# Antibody recognition of a DUF6894 protein

The target was a DUF6894 domain-containing protein from the Rhizobium/Agrobacterium group.

Target sequence: MTRYFFQIRRGGVTITDEEGDEFDSIDEAHANAIRAVRELLAARIKNGAMILDEHMEIRDETGALVVAVSFHDVIKRHLGR

Starting antibody Fv, with heavy and light chains each numbered sequentially: VH: DVQLQESGPSLVKPSQTLSLTCSVTGDGPSKAVPSWIRKFPGNRLEYMGYVLSLGWADYNPSLKSRISITRDTSKNQYYLDLNSVTTEDTATYYCANVLGDYWGQGTLVTVSA VL: DIVLTQSPATLSVTPGNSVSLSCRASQSVGNVLHWYQQKSHESPRLLIKAASIRLSGIPSRFSGSGSGTDFTLSINSVETEDFGMYFCQQRDYLPWTFGGGTKLEIK

This is the structural model for those sequences.
């Protein structure tokens, strides 16, 4: 179990995750981030808001940026081609 | 305890693809996520990239047009392909856990005609 | 990319004396800076994470300090086993970048 933190970068603004959550692997933490981004995107669409290209950053306990999930990249995976 | 080991050819000709394998063994190998790092002559280290199981990858932008990292989770193996190599790609190639705590022994790859 | 400049490039020291190695970042990386040691014919070994947190098993003569752009690795009473290369790495931004290294050698 390793604690990972999920923060959102929107332009120059960062919304931090002070609690974090524990996962067996970064793969599981990444899957959690993808689900969270999907929920945020669904809420944006439901409320008629623009979907801006924000990133959900996964950081470890040292603060190291391990992966950044682009909201636009998540949407692109749901577009048929 | 996790062990990482690089394998592949030690000599590659210019314009070819350099292909290496990182094998993860030991206790709980599925918890390690190897990244690739190379060390050039003259001691310069360069982060190359890593891949996650959901088809996501992070690549150093300096390599993004030439690099592909893939994985076979059933074998706990991670594969580096670097296309169109030149002599400037001569380096010692390491795989290391993303967190930096475990490193393979490294493999020297020489790109020469 | 964030550039890390390590100085000096080479540091000659007599065992028993203390040294400090410098790492300067081109922009703030908070405290998300790691230090590695690499001895001849070995792989890098992580010594210090997050600027000042020593990993388990690393001797207490190693310590790290700094934040923002200026960081220091200190080795009190250098031992013969400490000679080799030392690299800093920032992990606050992707791509992660390393410094050019400092060679610690016997005087």
């Amino acid at each position: 179990m390793t604690r990972y933190f999920f923060q959102i970068r929107r332009g120059g603004v960062t919304i931090t995750d002070e609690e974090g959550d524990e996962f067996d692997s970064i793969d599981e933490a990444h899957a959690n981030a993808i689900r969270a981004v999907r929920e945020l995107l669904a809420a944006r669409i439901k409320n008629g808001a623009m979907i801006l290209d924000e990133h959900m950053e996964i950081r470890d306990e040292t603060g190291a940026l391990v992966v950044a999930v682009s909201f636009h990249d998540v949407i692109k995976r749901h577009l048929g081609r | 305890d996790v062990q990482l080991q690089e394998s592949g050819p030690s000599l590659v000709k210019p314009s070819q693809t350099l292909s290496l394998t990182c094998s993860v063994t030991g206790d709980g190998p599925s918890k390690a996520v190897p990244s690739w790092i190379r060390k050039f002559p003259g001691n310069r280290l360069e982060y190359m990239g890593y891949v996650l199981s959901l088809g996501w990858a992070d690549y150093n932008p300096s390599l993004k047009s030439r690099i592909s990292i893939t994985r076979d989770t059933s074998k706990n193996q991670y594969y580096l392909d670097l296309n169109s190599v030149t002599t400037e790609d001569t380096a010692t190639y390491y795989c290391a856990n993303v967190l930096g705590d475990y490193w393979g022994q490294g493999t020297l790859v020489t790109v020469s005609a | 990319d964030i550039v890390l400049t390590q100085s000096p490039a080479t540091l000659s020291v007599t065992p028993g004396n203390s040294v400090s190695l410098s790492c300067r970042a081109s922009q703030s990386v908070g405290n998300v800076l790691h230090w590695y040691q690499q001895k001849s014919h070995e792989s890098p070994r992580l010594l210090i994470k997050a600027a000042s947190i020593r990993l388990s098993g690393i001797p207490s003569r190693f310590s790290g300090s700094g934040s923002g752009t200026d960081f220091t690795l200190s080795i009190n009473s250098v031992e013969t086993e400490d000679f080799g290369m030392y690299f800093c790495q920032q992990r606050d931004y992707l791509p992660w970048t390393f410094g050019g290294g400092t060679k610690l050698e016997i005087k």

Every structure and binding outcome described here was predicted by computation, and none was measured.

## Heavy CDR-H2 and light CDR-L3

The first variant, heavy Leu52→Ile, altered a CDR-H2 side chain that lay against target Ile26, His30 and Val67. Predicted binding was essentially unchanged, and the starting design remained the parent. Isoleucine reached the same residues, as suits a hydrophobic side chain of equal size, although neighboring heavy Ser53 lost its backbone hydrogen bond to target Asp27.

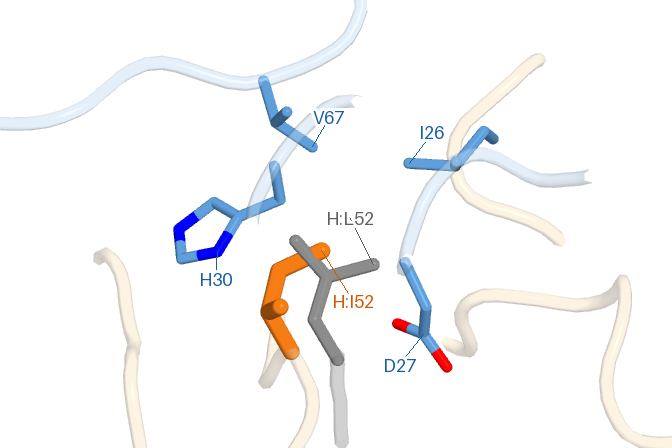
Heavy Leu52→Ile, with the old side chain in gray, the new one in orange, and target Ile26, Asp27, His30 and Val67 in blue. Throughout, dashed lines are the polar contacts of just the one model drawn; some don't hold up in repeat predictions, and the text doesn't count them.

Heavy Leu52→Lys + light Asp92→Glu changed the same leucine along with a CDR-L3 aspartate that held target Arg59 by a salt bridge and a backbone hydrogen bond. The pair was predicted to weaken binding greatly and was discarded. No reliable complex emerged. Burying a charge near target Ile26 and Val67 was a plausible cause, but the longer acid may also have contributed.

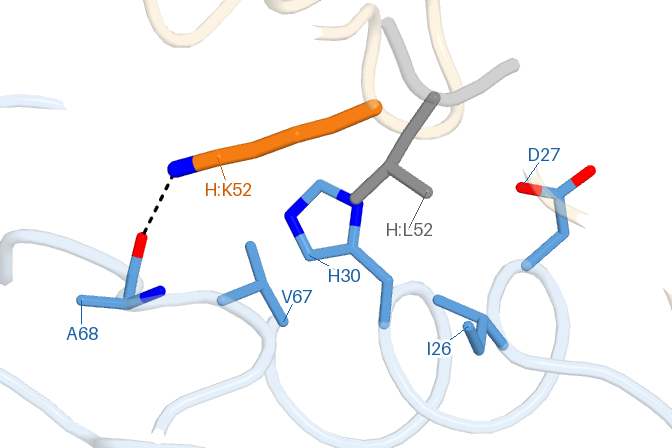
Heavy Leu52→Lys beside target Ile26, Asp27, His30, Val67 and Ala68.

Light Tyr93→Gln replaced a CDR-L3 ring that only grazed target Leu65. This mutation was predicted to strengthen binding, and the variant became the parent. Glutamine made only glancing contact with target Arg59 and Leu65, too little to explain the gain.

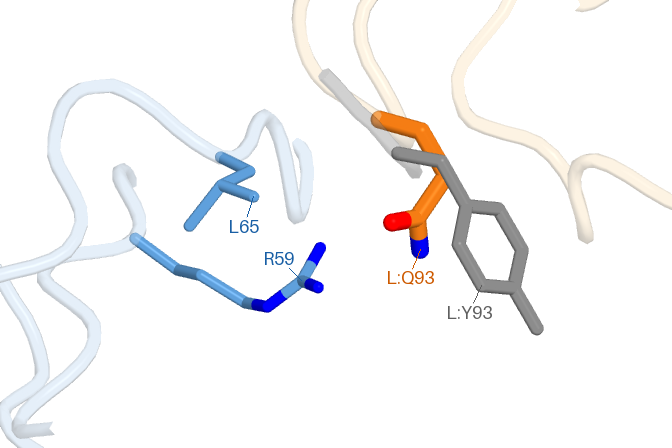
Light Tyr93→Gln near target Arg59 and Leu65.

## Along the target strand

Heavy Tyr50→Ser + light Ala50→Leu + light Arg91→Lys came next. The tyrosine had hydrogen-bonded to the backbone of target Val66, and the alanine had rested on target Thr62. The arginine had lain against target Ala64 while pairing backbone to backbone with target Leu65. Predicted binding weakened sharply, so the parent stayed. The antibody could not be placed with confidence. Serine was probably too short to replace the tyrosine's bond, though any of the mutations could have disturbed the fit.

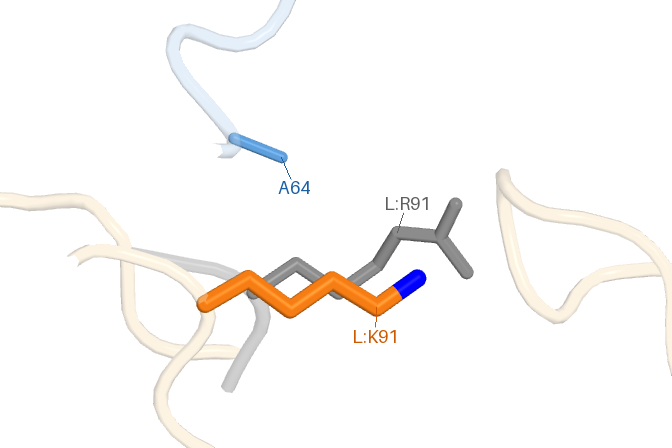
Light Arg91→Lys next to target Ala64.

Heavy Leu52→Ile + light Val32→Leu + light Arg91→Leu combined the earlier isoleucine with changes to the CDR-L1 valine covering target Gly63 and Ala64 and the arginine beside target Ala64 and Leu65. The combination was predicted to weaken binding severely and was dropped. It gave no dependable structure. Because the isoleucine alone had been neutral, suspicion fell on the light-chain mutations.

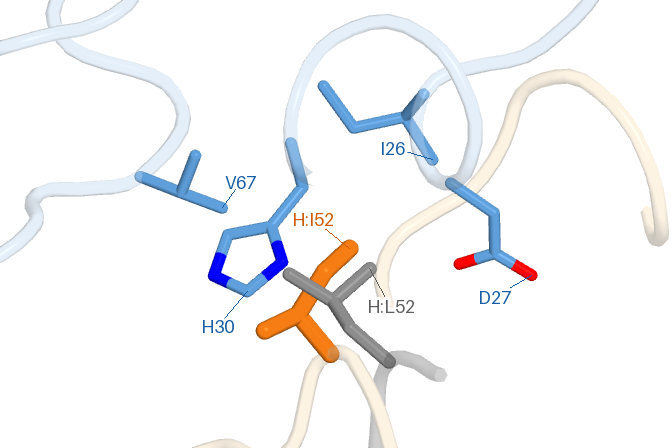
Heavy Leu52→Ile among target Ile26, Asp27, His30 and Val67.

In heavy Tyr50→Met + heavy Ser53→Asp + light Val32→Ile, the outgoing residues had respectively bonded to the target Val66 backbone, hydrogen-bonded to target Asp27, and covered target Gly63 and Ala64. Binding was predicted to weaken, and the parent was retained. Methionine touched target Val67 but lacked the tyrosine's hydrogen bond. Aspartate kept the backbone bond to target Asp27 while bringing like charges together. Isoleucine preserved the valine's contacts, and heavy Val98 newly met target Val66. The missing hydroxyl or charge repulsion might have accounted for the loss.

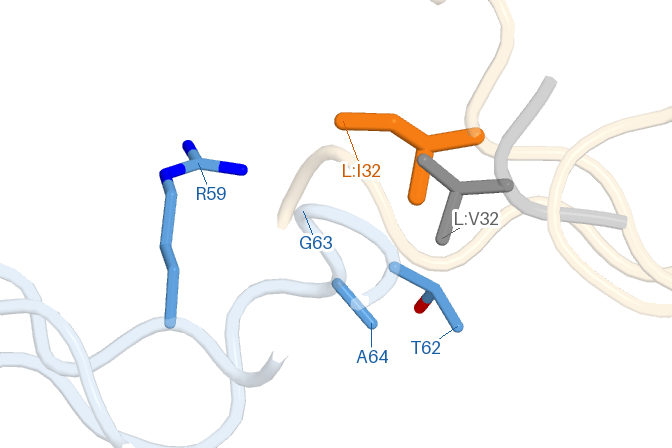
Light Val32→Ile with target Arg59, Thr62, Gly63 and Ala64.

## The target helices and the adjoining strand

Heavy Leu54→Gly + light Trp96→Phe removed a leucine that merely brushed target Arg77 and a tryptophan that contacted target Val66 and hydrogen-bonded to the target Leu65 backbone. Together they were predicted to strengthen binding, and both were carried forward. The glycine backbone bonded to target Arg77, and phenylalanine settled against target Leu65.

Other contacts shifted as well. Heavy Tyr50 moved its hydrogen bond from the backbone of target Val66 to that of Ala68, and heavy Leu99 in CDR-H3 reached target Ile26 and Val66. Heavy Leu52 drew away from target Ile26, as did light Arg91 from target Ala64. A more flexible loop and a smaller ring may have let the interface reseat, but their contributions could not be separated.

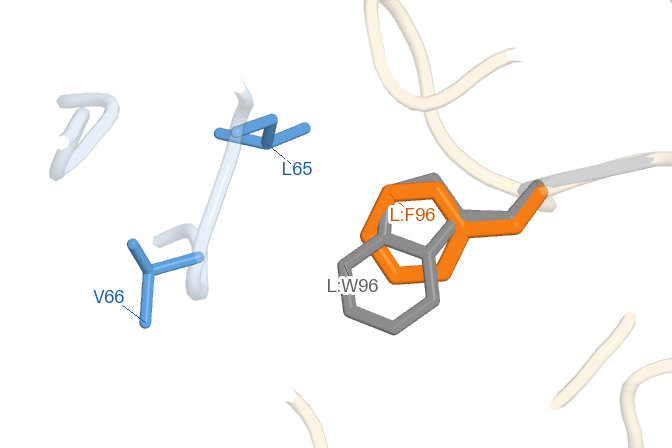
Light Trp96→Phe by target Leu65 and Val66, with the old binder superimposed on the new pose.

Heavy Trp56→Gln exchanged a CDR-H2 ring that spanned the target's helical residues His30, Ile34, Asp73, Val74 and Arg77. A large weakening of binding was predicted, and tryptophan was kept. Of those partners, glutamine retained only His30. Heavy Gly54 also lost its bond to target Arg77, while heavy Ser53 gained one to target Asp27. This patch apparently needed a broad nonpolar surface that a slender amide could not supply.

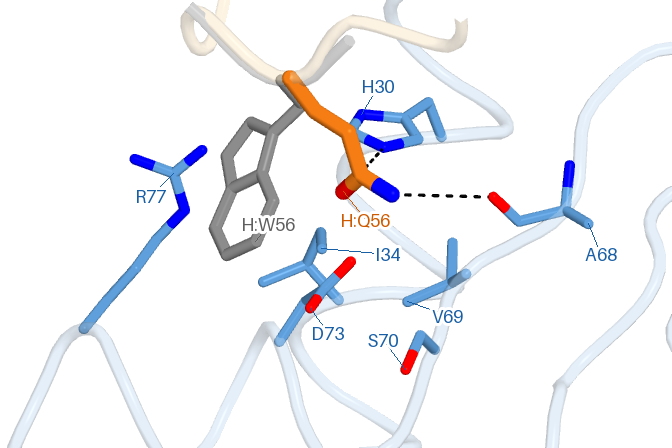
Heavy Trp56→Gln facing target residues including His30, Ile34, Asp73 and Arg77.

Heavy Ser53→Glu + heavy Asp58→Tyr + light Val32→Leu involved a serine touching target Asp27, an aspartate without a steady partner, and the valine over target Gly63 and Ala64. The set was predicted to strengthen binding and became the new parent. The contacts offered no clear reason. Leucine covered the same residues, tyrosine found no lasting partner, and glutamate kept the backbone bond to target Asp27 despite their like charges.

An acid at heavy 53 and leucine at light 32 were thus tolerable, at least in this background. That made heavy Tyr50→Met and light Arg91→Leu the likelier liabilities in their earlier combinations.

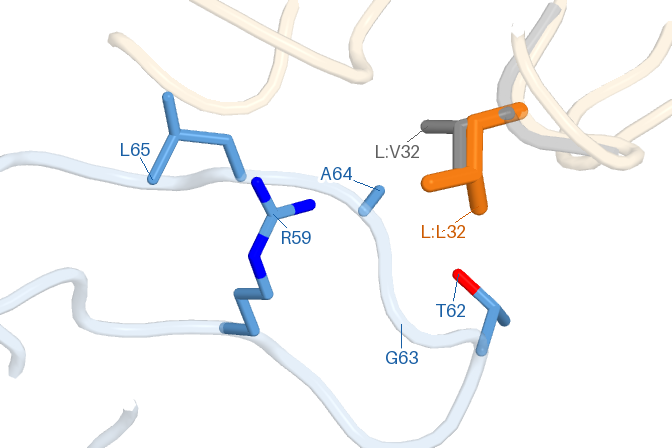
Light Val32→Leu alongside target Arg59, Thr62, Gly63, Ala64 and Leu65.

## Light CDR-L3 and the CDR-H1 rim

Light Leu94→Ser changed a side chain that sat against target Leu65. It was predicted to weaken binding and was not adopted. Serine scarcely reached that leucine, suggesting that a useful hydrophobic contact had been lost.

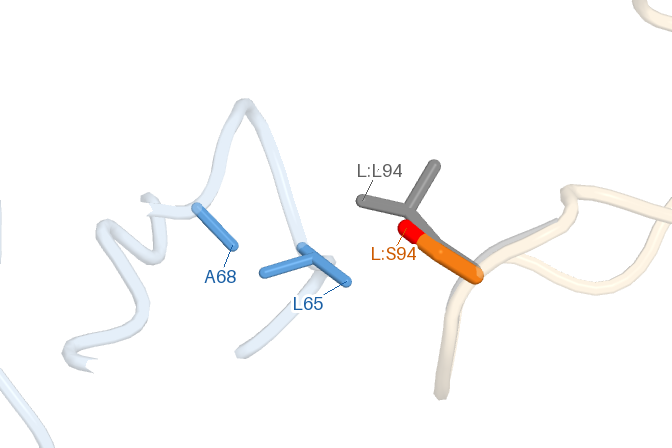
Light Leu94→Ser near target Leu65 and Ala68.

Heavy Gly28→Ser + heavy Pro29→Ala altered CDR-H1 residues with no persistent hold on the target. Predicted binding stayed about level, leaving the parent in place. Neither new residue engaged the target. Heavy Lys31 now touched target Ser25 and heavy Leu52 touched target Asp27, without evident benefit.

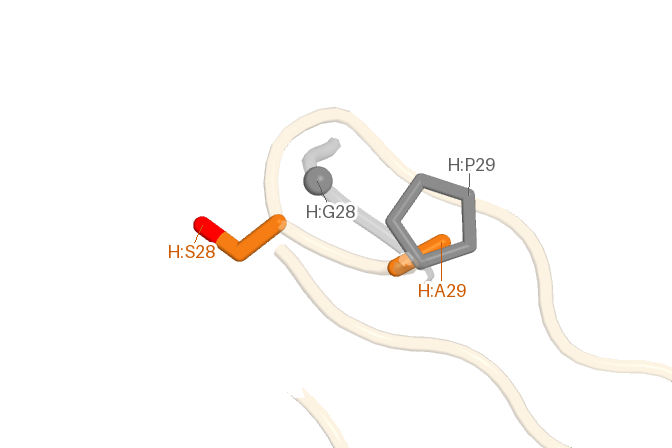
Heavy Gly28→Ser + heavy Pro29→Ala, with no target residue near enough to be shown.

## The base of heavy CDR-H2

Heavy Ser30→His + heavy Tyr50→Gln + light Ala50→Asn replaced a serine skimming target Asp27, the tyrosine that contacted target Val67 and bonded to the Ala68 backbone, and the alanine on target Thr62. These mutations were predicted to weaken binding substantially and were set aside. Histidine remained marginal, glutamine bonded to the target Val66 backbone, and asparagine bonded to the backbone and side chain of target Thr62. Heavy Trp56 lost contact with target Asp73. The new hydrogen bonds may have failed to repay the lost packing, since polar groups must shed water to form them.

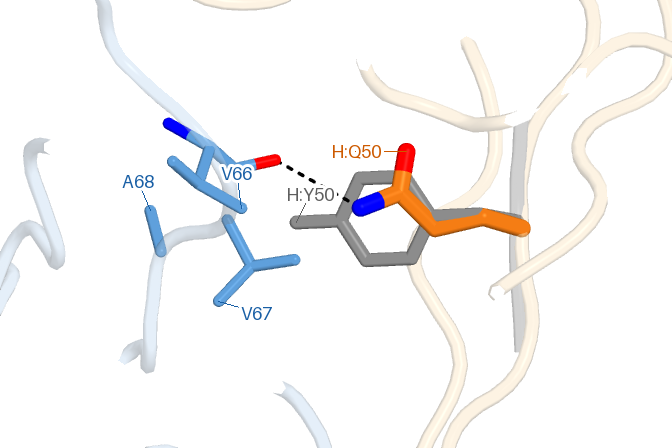
Heavy Tyr50→Gln along target Val66, Val67 and Ala68.

Heavy Val33→Pro + heavy Tyr50→Lys + light Phe96→Val changed that tyrosine together with a valine on target Ile26 and the phenylalanine on target Leu65. Predicted binding was far weaker, and the parent stood. With no trustworthy arrangement of the complex, the cause was uncertain. Lost aromatic surface, a buried charge and a backbone constrained by proline were all candidates.

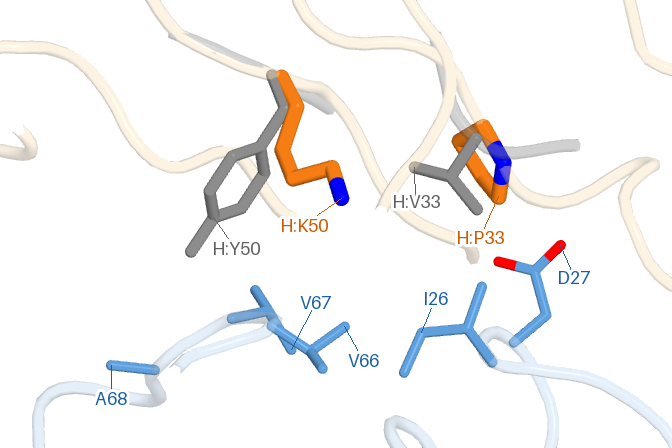
Heavy Tyr50→Lys + heavy Val33→Pro with target Ile26, Asp27, Val66, Val67 and Ala68.

Heavy Leu52→Tyr + heavy Glu53→Asn + light Phe96→Trp affected the leucine against target His30 and Val67, the glutamate beside target Asp27, and the ring on target Leu65. This variant was predicted to weaken binding drastically and went no further. Its binding geometry was unresolved. Tyrosine may have been too bulky, or tryptophan, present in earlier parents, may no longer have suited the rearranged interface. A role for asparagine could not be excluded.

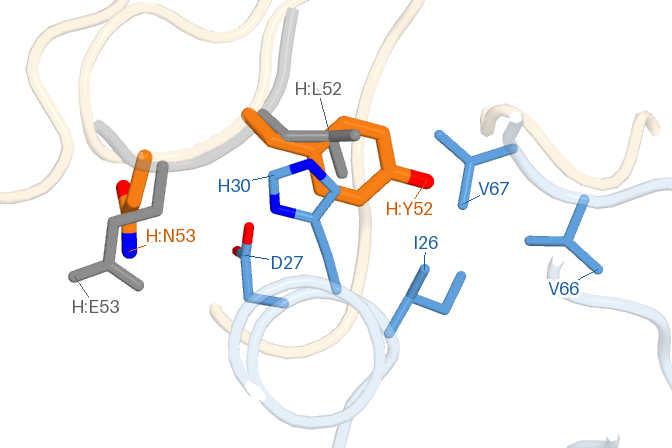
Heavy Leu52→Tyr + heavy Glu53→Asn beside target Ile26, Asp27, His30, Val66 and Val67.

## The edges of the interface

Heavy Gly28→Ser, now on its own, revisited a position without stable target contact. It left predicted binding much the same and was not retained. Serine also found no partner, and a new hydrogen bond from light Arg91 to the target Leu65 backbone brought no apparent advantage.

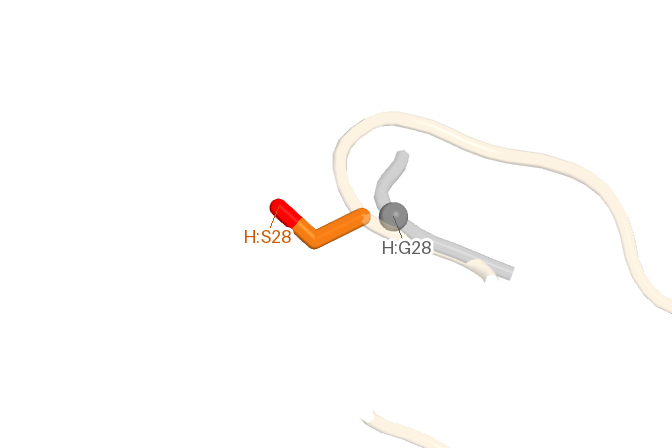
Heavy Gly28→Ser, with no target residue close enough to appear.

Light Leu94→Val shortened the side chain resting on target Leu65. Weaker binding was predicted, so leucine stayed. Valine, like serine before it, made only faint contact. Hydrophobic character alone seemed insufficient here without the reach of leucine.

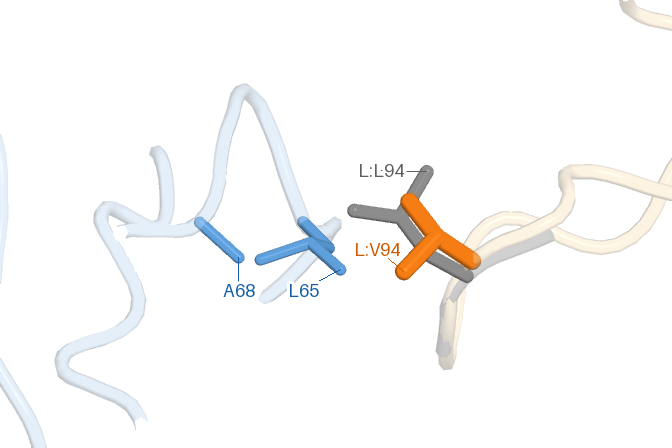
Light Leu94→Val opposite target Leu65 and Ala68.

Heavy Gly55→Pro + light Ala50→Gly + light Asp92→Thr changed a glycine whose backbone bonded to target Arg77, the alanine on target Thr62, and the aspartate paired with target Arg59. The combination was predicted to weaken binding and was rejected. Proline and threonine preserved the backbone bonds, but the salt bridge and the contact with target Thr62 disappeared. Heavy Gly54 lost its bond to target Arg77, and heavy Glu53 its packing against target Asp27. These scattered losses probably outweighed a new bond from light Arg91 to the target Leu65 backbone.

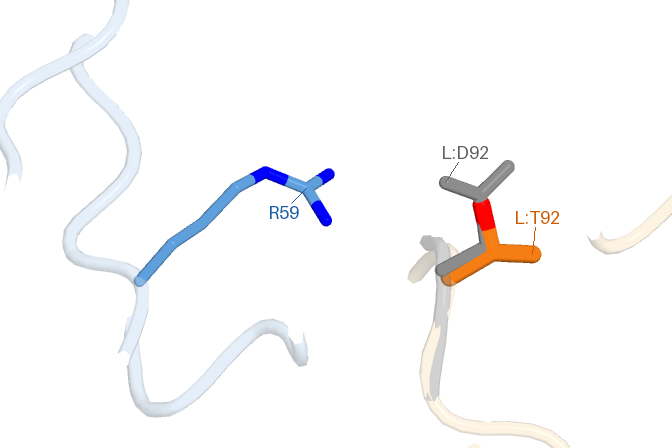
Light Asp92→Thr next to target Arg59.

## The whole interface

The best design carried heavy Ser53→Glu + Leu54→Gly + Asp58→Tyr and light Val32→Leu + Tyr93→Gln + Trp96→Phe. Together these were predicted to strengthen binding greatly over the start, and the interface was modelled with confidence.

Final sequences: VH: DVQLQESGPSLVKPSQTLSLTCSVTGDGPSKAVPSWIRKFPGNRLEYMGYVLEGGWAYYNPSLKSRISITRDTSKNQYYLDLNSVTTEDTATYYCANVLGDYWGQGTLVTVSA VL: DIVLTQSPATLSVTPGNSVSLSCRASQSVGNLLHWYQQKSHESPRLLIKAASIRLSGIPSRFSGSGSGTDFTLSINSVETEDFGMYFCQQRDQLPFTFGGGTKLEIK

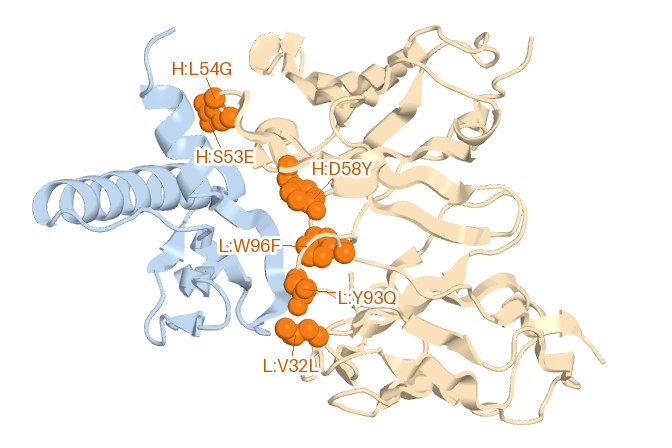
The final complex, with the target in pale blue, the binder in pale orange, and side chains that differ from the start as orange spheres.

Against the target helices, the predictions favored a broad aromatic side chain, heavy Trp56, supported by a medium aliphatic residue at heavy 52. Heavy Val33 and Leu99 covered target Ile26. The backbone of heavy 53 to 55, with glycines at 54 and 55, bonded to target Asp27 and Arg77, while framework residue heavy Arg71 formed a salt bridge with target Asp27.

Along the target strand, they favored heavy Tyr50 for both packing and hydrogen bonding, light Leu94 and Phe96 around target Leu65, and light Arg91 paired with that residue's backbone. Nearby, the preferred design placed nonpolar light Leu32 over target Gly63 and Ala64, small light Ala50 on target Thr62, and acidic light Asp92 opposite target Arg59.

Single mutations argued most directly against trading heavy Trp56 for a smaller polar residue or shortening light Leu94. Replacing heavy Tyr50 or light Ala50, Arg91 or Asp92, or putting lysine or tyrosine at heavy 52, was also disfavored, though only ever in combination with other mutations. Overall, the predictions favored preserving fitted nonpolar contacts and backbone hydrogen bonds over exchanging them for new polar side chains.